# Substitutions in a minibinder against a phage gp6-like connector protein

The target was a phage gp6-like head-tail connector protein from Bacillota.

Target sequence: MKISDVTIDDLKEYAHVYHNEDDKLFTSILAAGKSYIKGYTGLSIEKMDELEDITIVLFVLSNEMYDNRTFSVQDDKVNFVVKSILDMHSINLL

The binder was an 87-residue minibinder.

Starting sequence: QDLAGRDYMVFVFLQDAPDGPGFVEILYRGPDAEIEYRVFNADGEVLRRRADERLKPGIRTVQDIVDDVRERFADYPDAYIWVGRLR

Modelled complex:
């Protein structure tokens, strides 16, 4: 699945969310997750669409953002697996 | 946590603002950095973009970023703030 084809229904299924009460938040998380991945790696959206593990990162990252929504602040929450995959594809240095 | 000249991306999710934007993205760039803002609507589209002022004196840690964001978004005390390092 290409990262550009991911919908909030895909994110909700991954997170096991079967109601619609958080759809505005999922829409925001989807856009934020893509922006973070793009900012971290320096990749174009076209290049990100070629990389299936970048799409996996979006699912993992988005689920963590959603899970932590009640703590009001989450600093540097990117887990080791997400960081590892992003670092493998990043064209940004230091 | 010391910023150590790193860039940070901050999301402010405005969940309780039905007439407002969906979220705001703030880019904190390094020790001399500008703060850049992008405002996203409820559909995840960019509504407006601003390049803004240099970092406030005294911002040295991730907690200082959070405190600055809380001050800037004082009208939204229940906003969900997410901070992620870029490098």
């Amino acid at each position: 699945m290409k990262i550009s084809d991911v919908t909030i229904d895909d994110l909700k299924e991954y997170a096991h969310v079967y109601h619609n009460e958080d759809d505005k938040l999922f829409t925001s998380i989807l856009a934020a997750g893509k922006s973070y991945i793009k900012g971290y790696t320096g990749l174009s959206i076209e290049k990100m669409d070629e990389l299936e593990d970048i799409t996996i990162v979006l699912f993992v990252l988005s689920n963590e953002m959603y899970d932590n929504r009640t703590f009001s602040v989450q600093d540097d929450k990117v887990n080791f697996v997400v960081k590892s995959i992003l670092d493998m594809h990043s064209i940004n240095l230091l | 946590q010391d910023l150590a000249g790193r860039d940070y991306m901050v999301f402010v999710f405005l969940q309780d603002a039905p007439d407002g934007p969906g979220f705001v993205e703030i880019l904190y760039r390094g020790p001399d950095a500008e703060i850049e803002y992008r405002v996203f609507n409820a559909d995840g589209e960019v509504l407006r973009r601003r390049a803004d002022e240099r970092l406030k004196p005294g911002i040295r840690t991730v907690q200082d970023i959070v405190d600055d964001v809380r001050e800037r978004f004082a009208d939204y005390p229940d906003a969900y703030i997410w901070v992620g390092r870029l490098r």

The site comprised a helical stretch of the target from Lys24 to Tyr40, further helical residues around Met65, and loop residues around Gln74. All structures and effects described here are model predictions, plausible but untested. Each mutant was made from, and compared with, the best design so far, called the working design.

## Met9His and Tyr80Met

Binder Met9 lay against target Tyr36, while strand residue Tyr80 packed against target Met65, Asn68 and Arg69 and hydrogen-bonded to the Met65 backbone. The substitutions lowered predicted affinity. His9 still touched Tyr36. Met80 contacted target Ile29, Met65 and Arg69 but lacked the ring and hydroxyl, a likely cost that new contacts elsewhere did not offset.

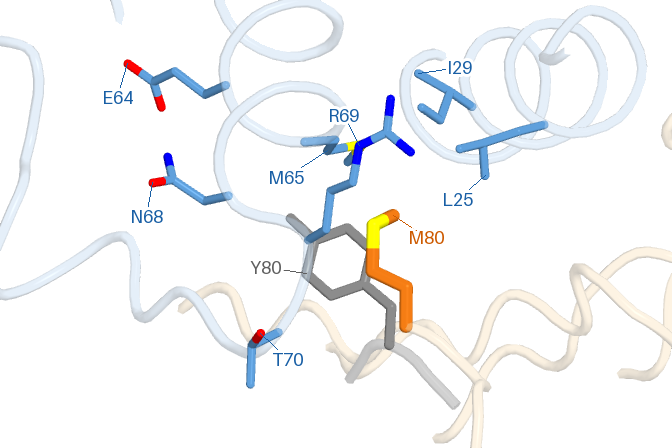
Tyr80Met near target Met65, Asn68 and Arg69, with the old side chain gray, the new one orange and target residues blue. Each close-up shows one of several predicted models, with close polar atoms joined by dashes; the text counts only contacts that most of the models share.

## Gln1Ser and Tyr80Trp

Binder Gln1 grazed target Asp76, and Tyr80 sat against Met65, Asn68 and Arg69. The mutant's modelled hold was neither firmer nor looser. Ser1 made no lasting contact, and Trp80 packed against target Leu25, Met65 and Arg69. A large aromatic ring apparently sufficed here without the tyrosine's hydrogen bond.

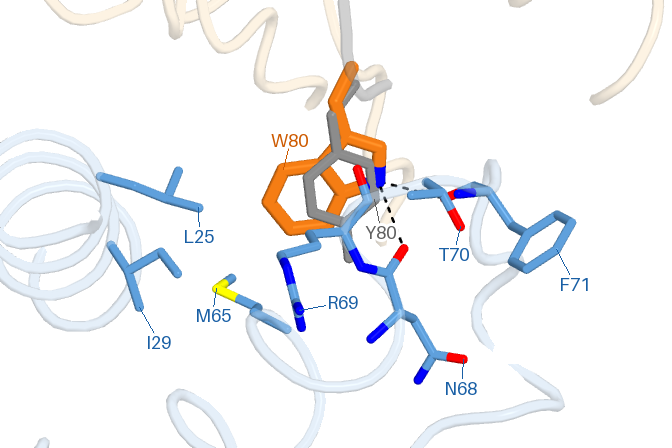
Tyr80Trp near target Leu25, Met65 and Arg69.

## Ile81Thr and Leu86Lys

Binder strand residue Ile81 formed backbone hydrogen bonds with target Ser72 and Gln74, and loop residue Leu86 rested on target Tyr36 and Tyr40. Binding was expected to be weaker than the working design's. Thr81 only packed against target Val73, and Lys86 left the tyrosines for Gly39. Losing either the backbone pairing or the hydrophobic cover could explain this.

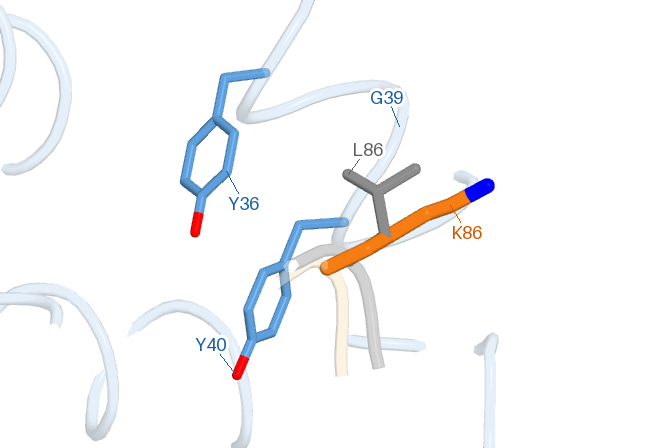
Leu86Lys near target Tyr36, Gly39 and Tyr40.

## Ala17Thr and Gly44Leu

In the binder's loops, Ala17 hydrogen-bonded through its backbone to target Lys24, and Gly44 brushed target Thr27 and Ala31. By prediction, this mutant should bind just as the working design did. Thr17 lost the bond, while Leu44 packed against Thr27 and Ala31. These changes may have cancelled, or both mattered little.

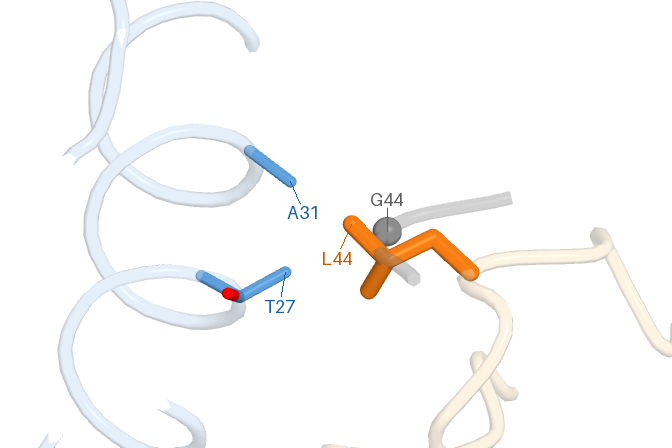
Gly44Leu near target Thr27 and Ala31.

## Phe23Tyr and Phe40Leu

Binder strand residue Phe23 covered target Ser28, Ala31 and Ala32, whereas Phe40 had no persistent target contact. The substitutions kept predicted affinity at baseline. Leu40 stayed off the target and Tyr23 covered the same residues, whose small side chains probably left room for either ring.

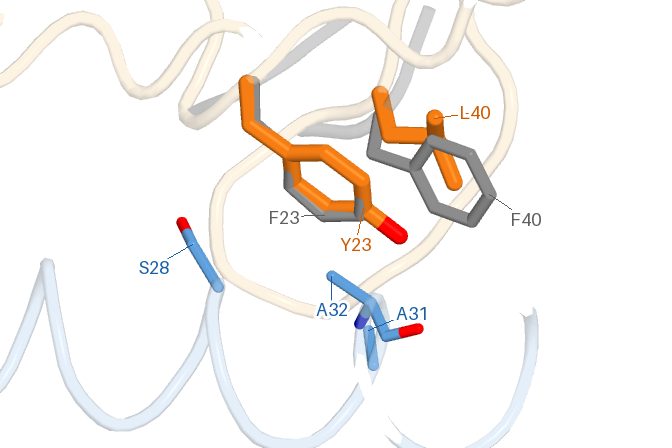
Phe23Tyr and Phe40Leu, with target Ser28, Ala31 and Ala32.

## Gln15Trp and Ala79Ser

Binder loop residues Gln15 and Ala79 touched target Leu25 and, faintly, Ser72, respectively. The computed hold matched the working design's. Trp15 still met only Leu25, and Ser79 made no stable contact. The added bulk seemingly found no further surface to bury.

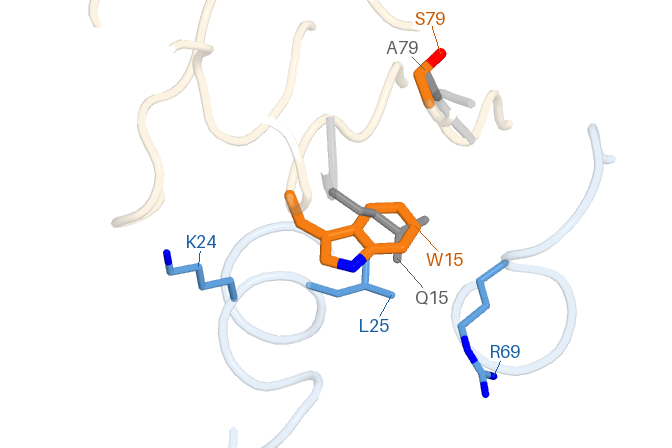
Gln15Trp and Ala79Ser, with target Lys24, Leu25 and Arg69.

## Asp43Glu and Arg87Gln

Binder loop residue Asp43 grazed target Thr27, and the C-terminal Arg87 had no regular partner. Binding was expected to be stronger, and this mutant became the working design. Glu43 still only grazed Thr27, and Gln87 brushed target Asn92. Such marginal contacts did not explain the gain.

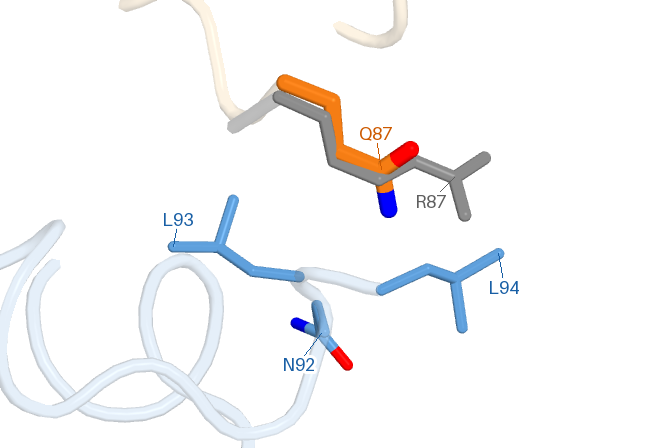
Arg87Gln near target Asn92, Leu93 and Leu94.

## Leu14Phe and Ala42Arg

Binder Leu14 made a backbone hydrogen bond to target Lys24, and Ala42, in another loop, lightly touched Lys24 and Thr27. In the model, the mutant should bind as avidly as the working design. Arg42 packed against Lys24, while Phe14 and binder Ala17 lost their bonds to it, suggesting that these were dispensable.

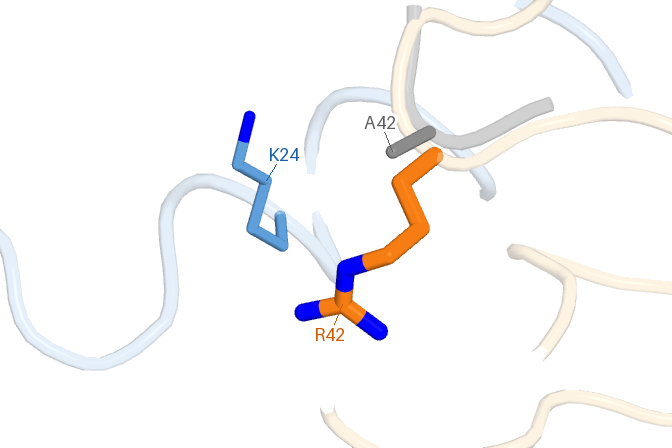
Ala42Arg near target Lys24.

## Gly22Thr and Tyr80Ile

Binder strand residue Gly22 skimmed target Lys24 and Ser28, and Tyr80 engaged Met65, Asn68 and Arg69. Predicted affinity fell below baseline. The binder shifted, Thr22 made no lasting contact, and Ile80 touched only target Leu25. Together with the methionine and tryptophan mutants, this suggested an aromatic preference at position 80, although Thr22 may have contributed.

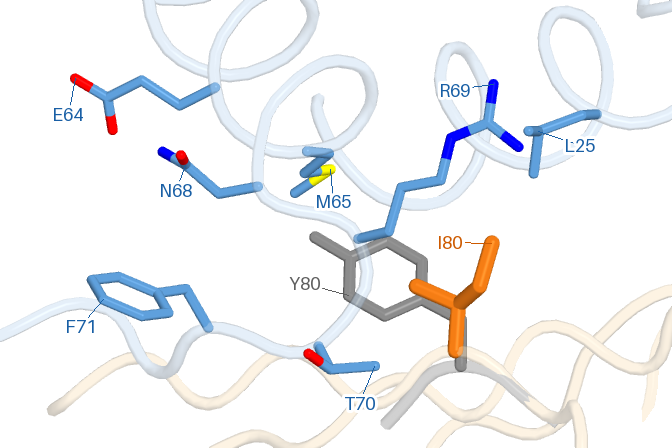
Tyr80Ile near target Leu25, Met65 and Arg69.

## Phe11Met and Leu14Ala

Binder strand residue Phe11 packed against target Ala32, Tyr36 and Met65, and the Leu14 backbone bonded to target Lys24. The modelled hold was looser than the working design's. Met11 kept Ala32 and Tyr36 but not Met65, and Ala14 lost the bond. Because that loss had been tolerated with Phe14, the missing ring at position 11 was the likelier cause.

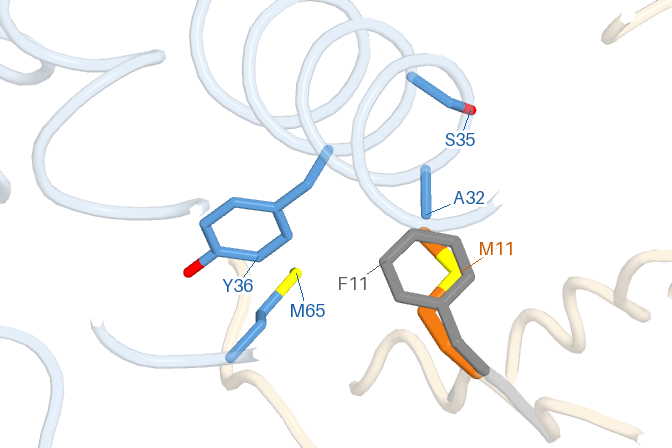
Phe11Met near target Ala32, Tyr36 and Met65.

## Ala17Ile and Trp82Met

The binder's Ala17 backbone bonded to target Lys24, and strand residue Trp82 packed against target Tyr36, Leu61 and Met65. Weaker binding was expected for this mutant. Ile17 merely grazed Lys24, Met82 touched target Met65 and Gln74, and binder Phe11 lost Met65. Methionine probably could not fill the hydrophobic space that the broad indole ring had occupied.

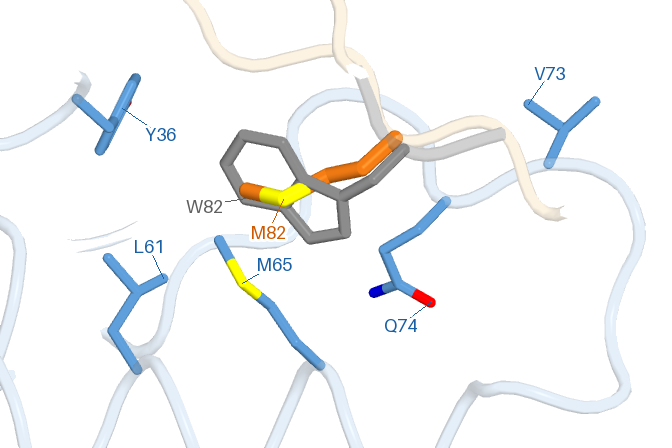
Trp82Met near target Tyr36, Leu61, Met65 and Gln74.

## Phe23Thr and Val83Tyr

Binder Phe23 covered target Ser28, Ala31 and Ala32, while strand residue Val83 by now only brushed target Gln74 and Asp75. By prediction, the mutant should bind far less avidly. Thr23 exchanged the packing for a hydrogen bond to Ser28, Tyr83 pressed against target Val73, Gln74 and Asp75, and binder Phe11 lost Met65. Both the missing ring and crowding at the target loop were plausible causes.

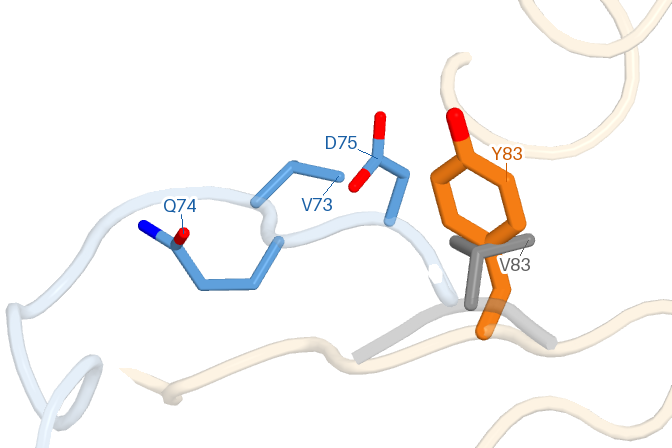
Val83Tyr near target Val73, Gln74 and Asp75.

## Tyr8Phe and Gly84Phe

In the binder's strands, Tyr8 had no stable target contact and Gly84 barely reached target Tyr36. The substitutions sharply lowered predicted affinity. Phe8 remained uninvolved, but Phe84 packed against target Tyr36, Leu61 and Met65. Binder Phe11 and Tyr80 lost Met65, and Trp82 lost Tyr36. The new ring apparently displaced its neighbours, a cost not recovered by a new salt bridge from binder Arg85 to target Asp76.

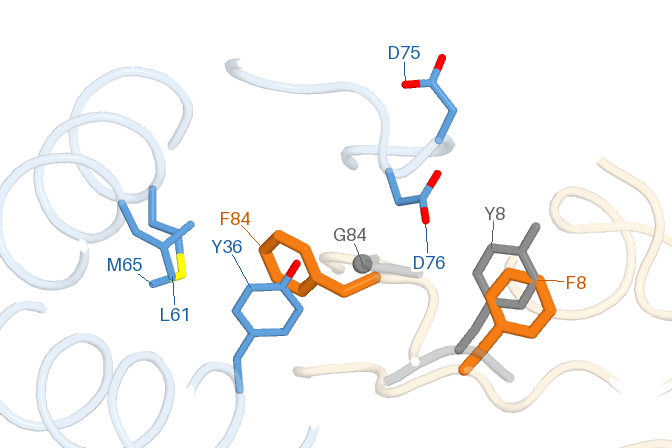
Gly84Phe and Tyr8Phe, with target Tyr36, Leu61, Met65 and Asp76.

## Gln15Lys and Gln87Arg

Binder Gln15 lay against target Leu25, and Gln87 grazed target Asn92. The computed hold was neither firmer nor looser. Lys15 kept the Leu25 contact, and Arg87 packed against Asn92. Since restoring arginine had no evident cost, glutamine alone may not have produced the earlier gain.

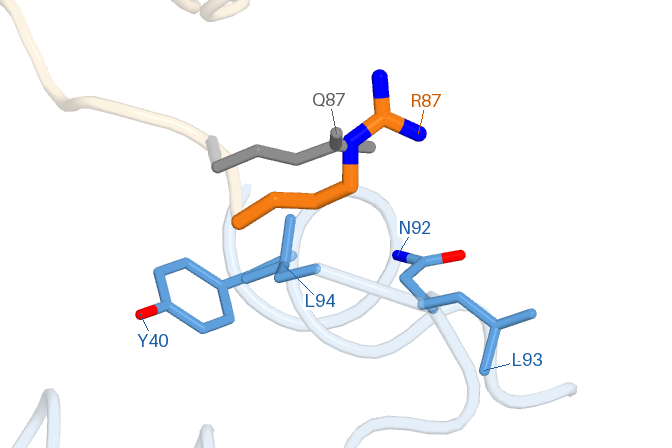
Gln87Arg near target Tyr40 and Asn92.

## Val83Asn and Gln87Leu

Binder Val83 lightly touched target Gln74 and Asp75, as Gln87 did Asn92. Binding was expected to be much weaker than the working design's. Asn83 only grazed target Val73, and Leu87 packed against target Tyr40. The contacts did not explain so large a drop. Valine's preference for strands may have mattered, as both mutants that replaced it fared very poorly.

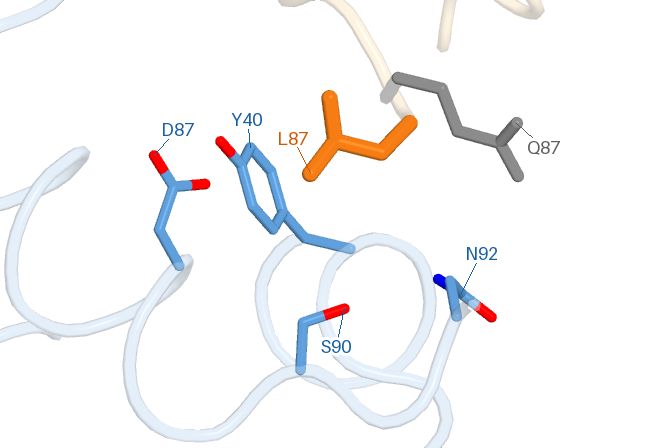
Gln87Leu near target Tyr40 and Asn92.

## Tyr8Arg and Tyr28Phe

Neither of these binder strand tyrosines had a persistent target contact. In the model, the mutant should bind more avidly, and it became the working design. Arg8 formed a salt bridge with target Asp76, while Phe28 stayed off the target. The charge pairing was the likely reason, although neither substitution was tested alone.

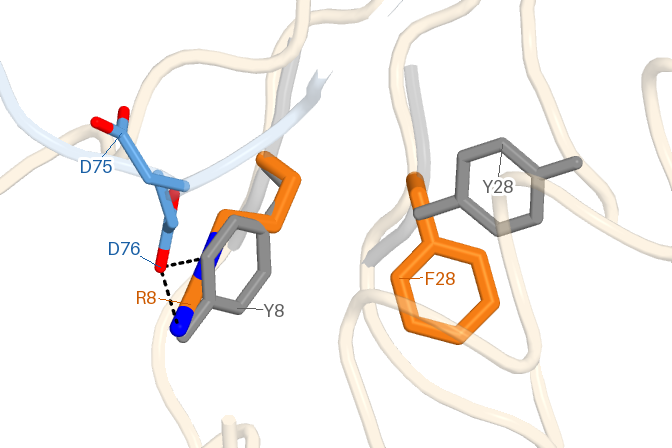
Tyr8Arg and Tyr28Phe, with target Asp75 and Asp76.

## Ala42Pro and Glu53Val

Binder loop residue Ala42 brushed target Lys24 and Thr27, whereas Glu53, in another loop, had no regular target contact. The substitutions lowered predicted affinity. Val53 remained uninvolved and Pro42 packed against Lys24 and Thr27, but binder Leu14 and Pro21 lost backbone bonds to Lys24. Similar losses had been tolerated with Arg42, so proline's rigidity or an indirect effect of Val53 may have been responsible.

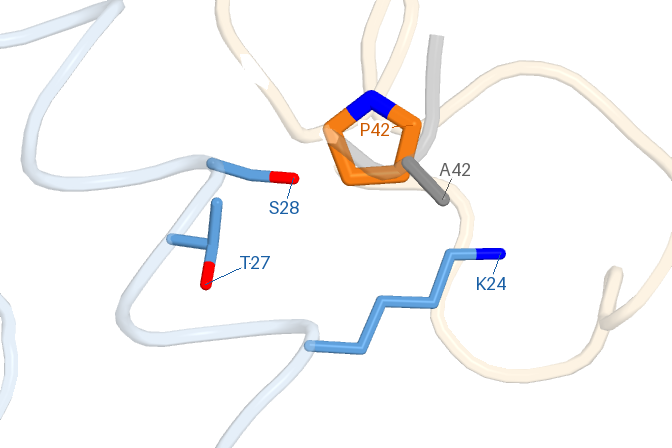
Ala42Pro near target Lys24, Thr27 and Ser28.

## The final design

The best design carried Tyr8Arg, Tyr28Phe, Asp43Glu and Arg87Gln. It was predicted to bind better than the starting design, and its interface was modelled with confidence.

Final sequence: QDLAGRDRMVFVFLQDAPDGPGFVEILFRGPDAEIEYRVFNAEGEVLRRRADERLKPGIRTVQDIVDDVRERFADYPDAYIWVGRLQ

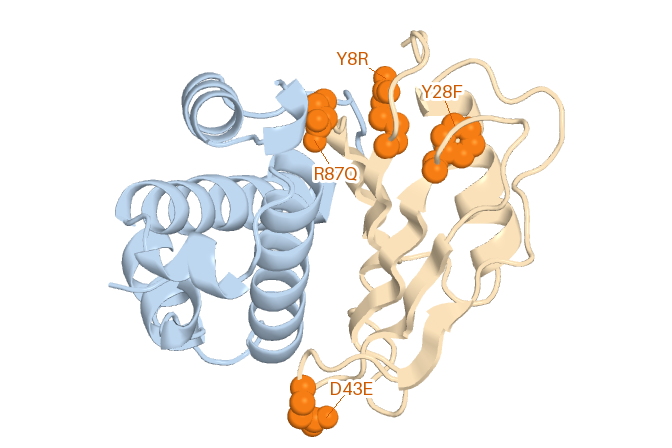
The final complex, with the target pale blue, the binder pale orange and the side chains that differ from the start as orange spheres.

## What the target wants from a binder

The predictions favored aromatic side chains against the target's helices: binder Phe11 and Trp82 at target Tyr36 and Met65, tyrosine or tryptophan at position 80 beside target Met65 and Arg69, and phenylalanine or tyrosine at position 23 over target Ser28, Ala31 and Ala32. Binder Phe13, packed near target Ile29, and Glu25 and Arg38, hydrogen-bonded to target Ser35, also sat in the interface but were never varied.

Around these, the models favored hydrophobic Leu86 against target Tyr36 and Tyr40, Ile81 and Val83 in the strand beside the target loop, a small residue at position 84, and Arg8 opposite target Asp76. Binder positions 15 and 44 tolerated larger residues without evident gain.

The predictions argued against replacing the interface rings with non-aromatic side chains, adding bulk at position 84, replacing Val83 and, less clearly, placing lysine at 86 or proline at 42. Because substitutions were always made in pairs, these preferences for individual positions remained inferences.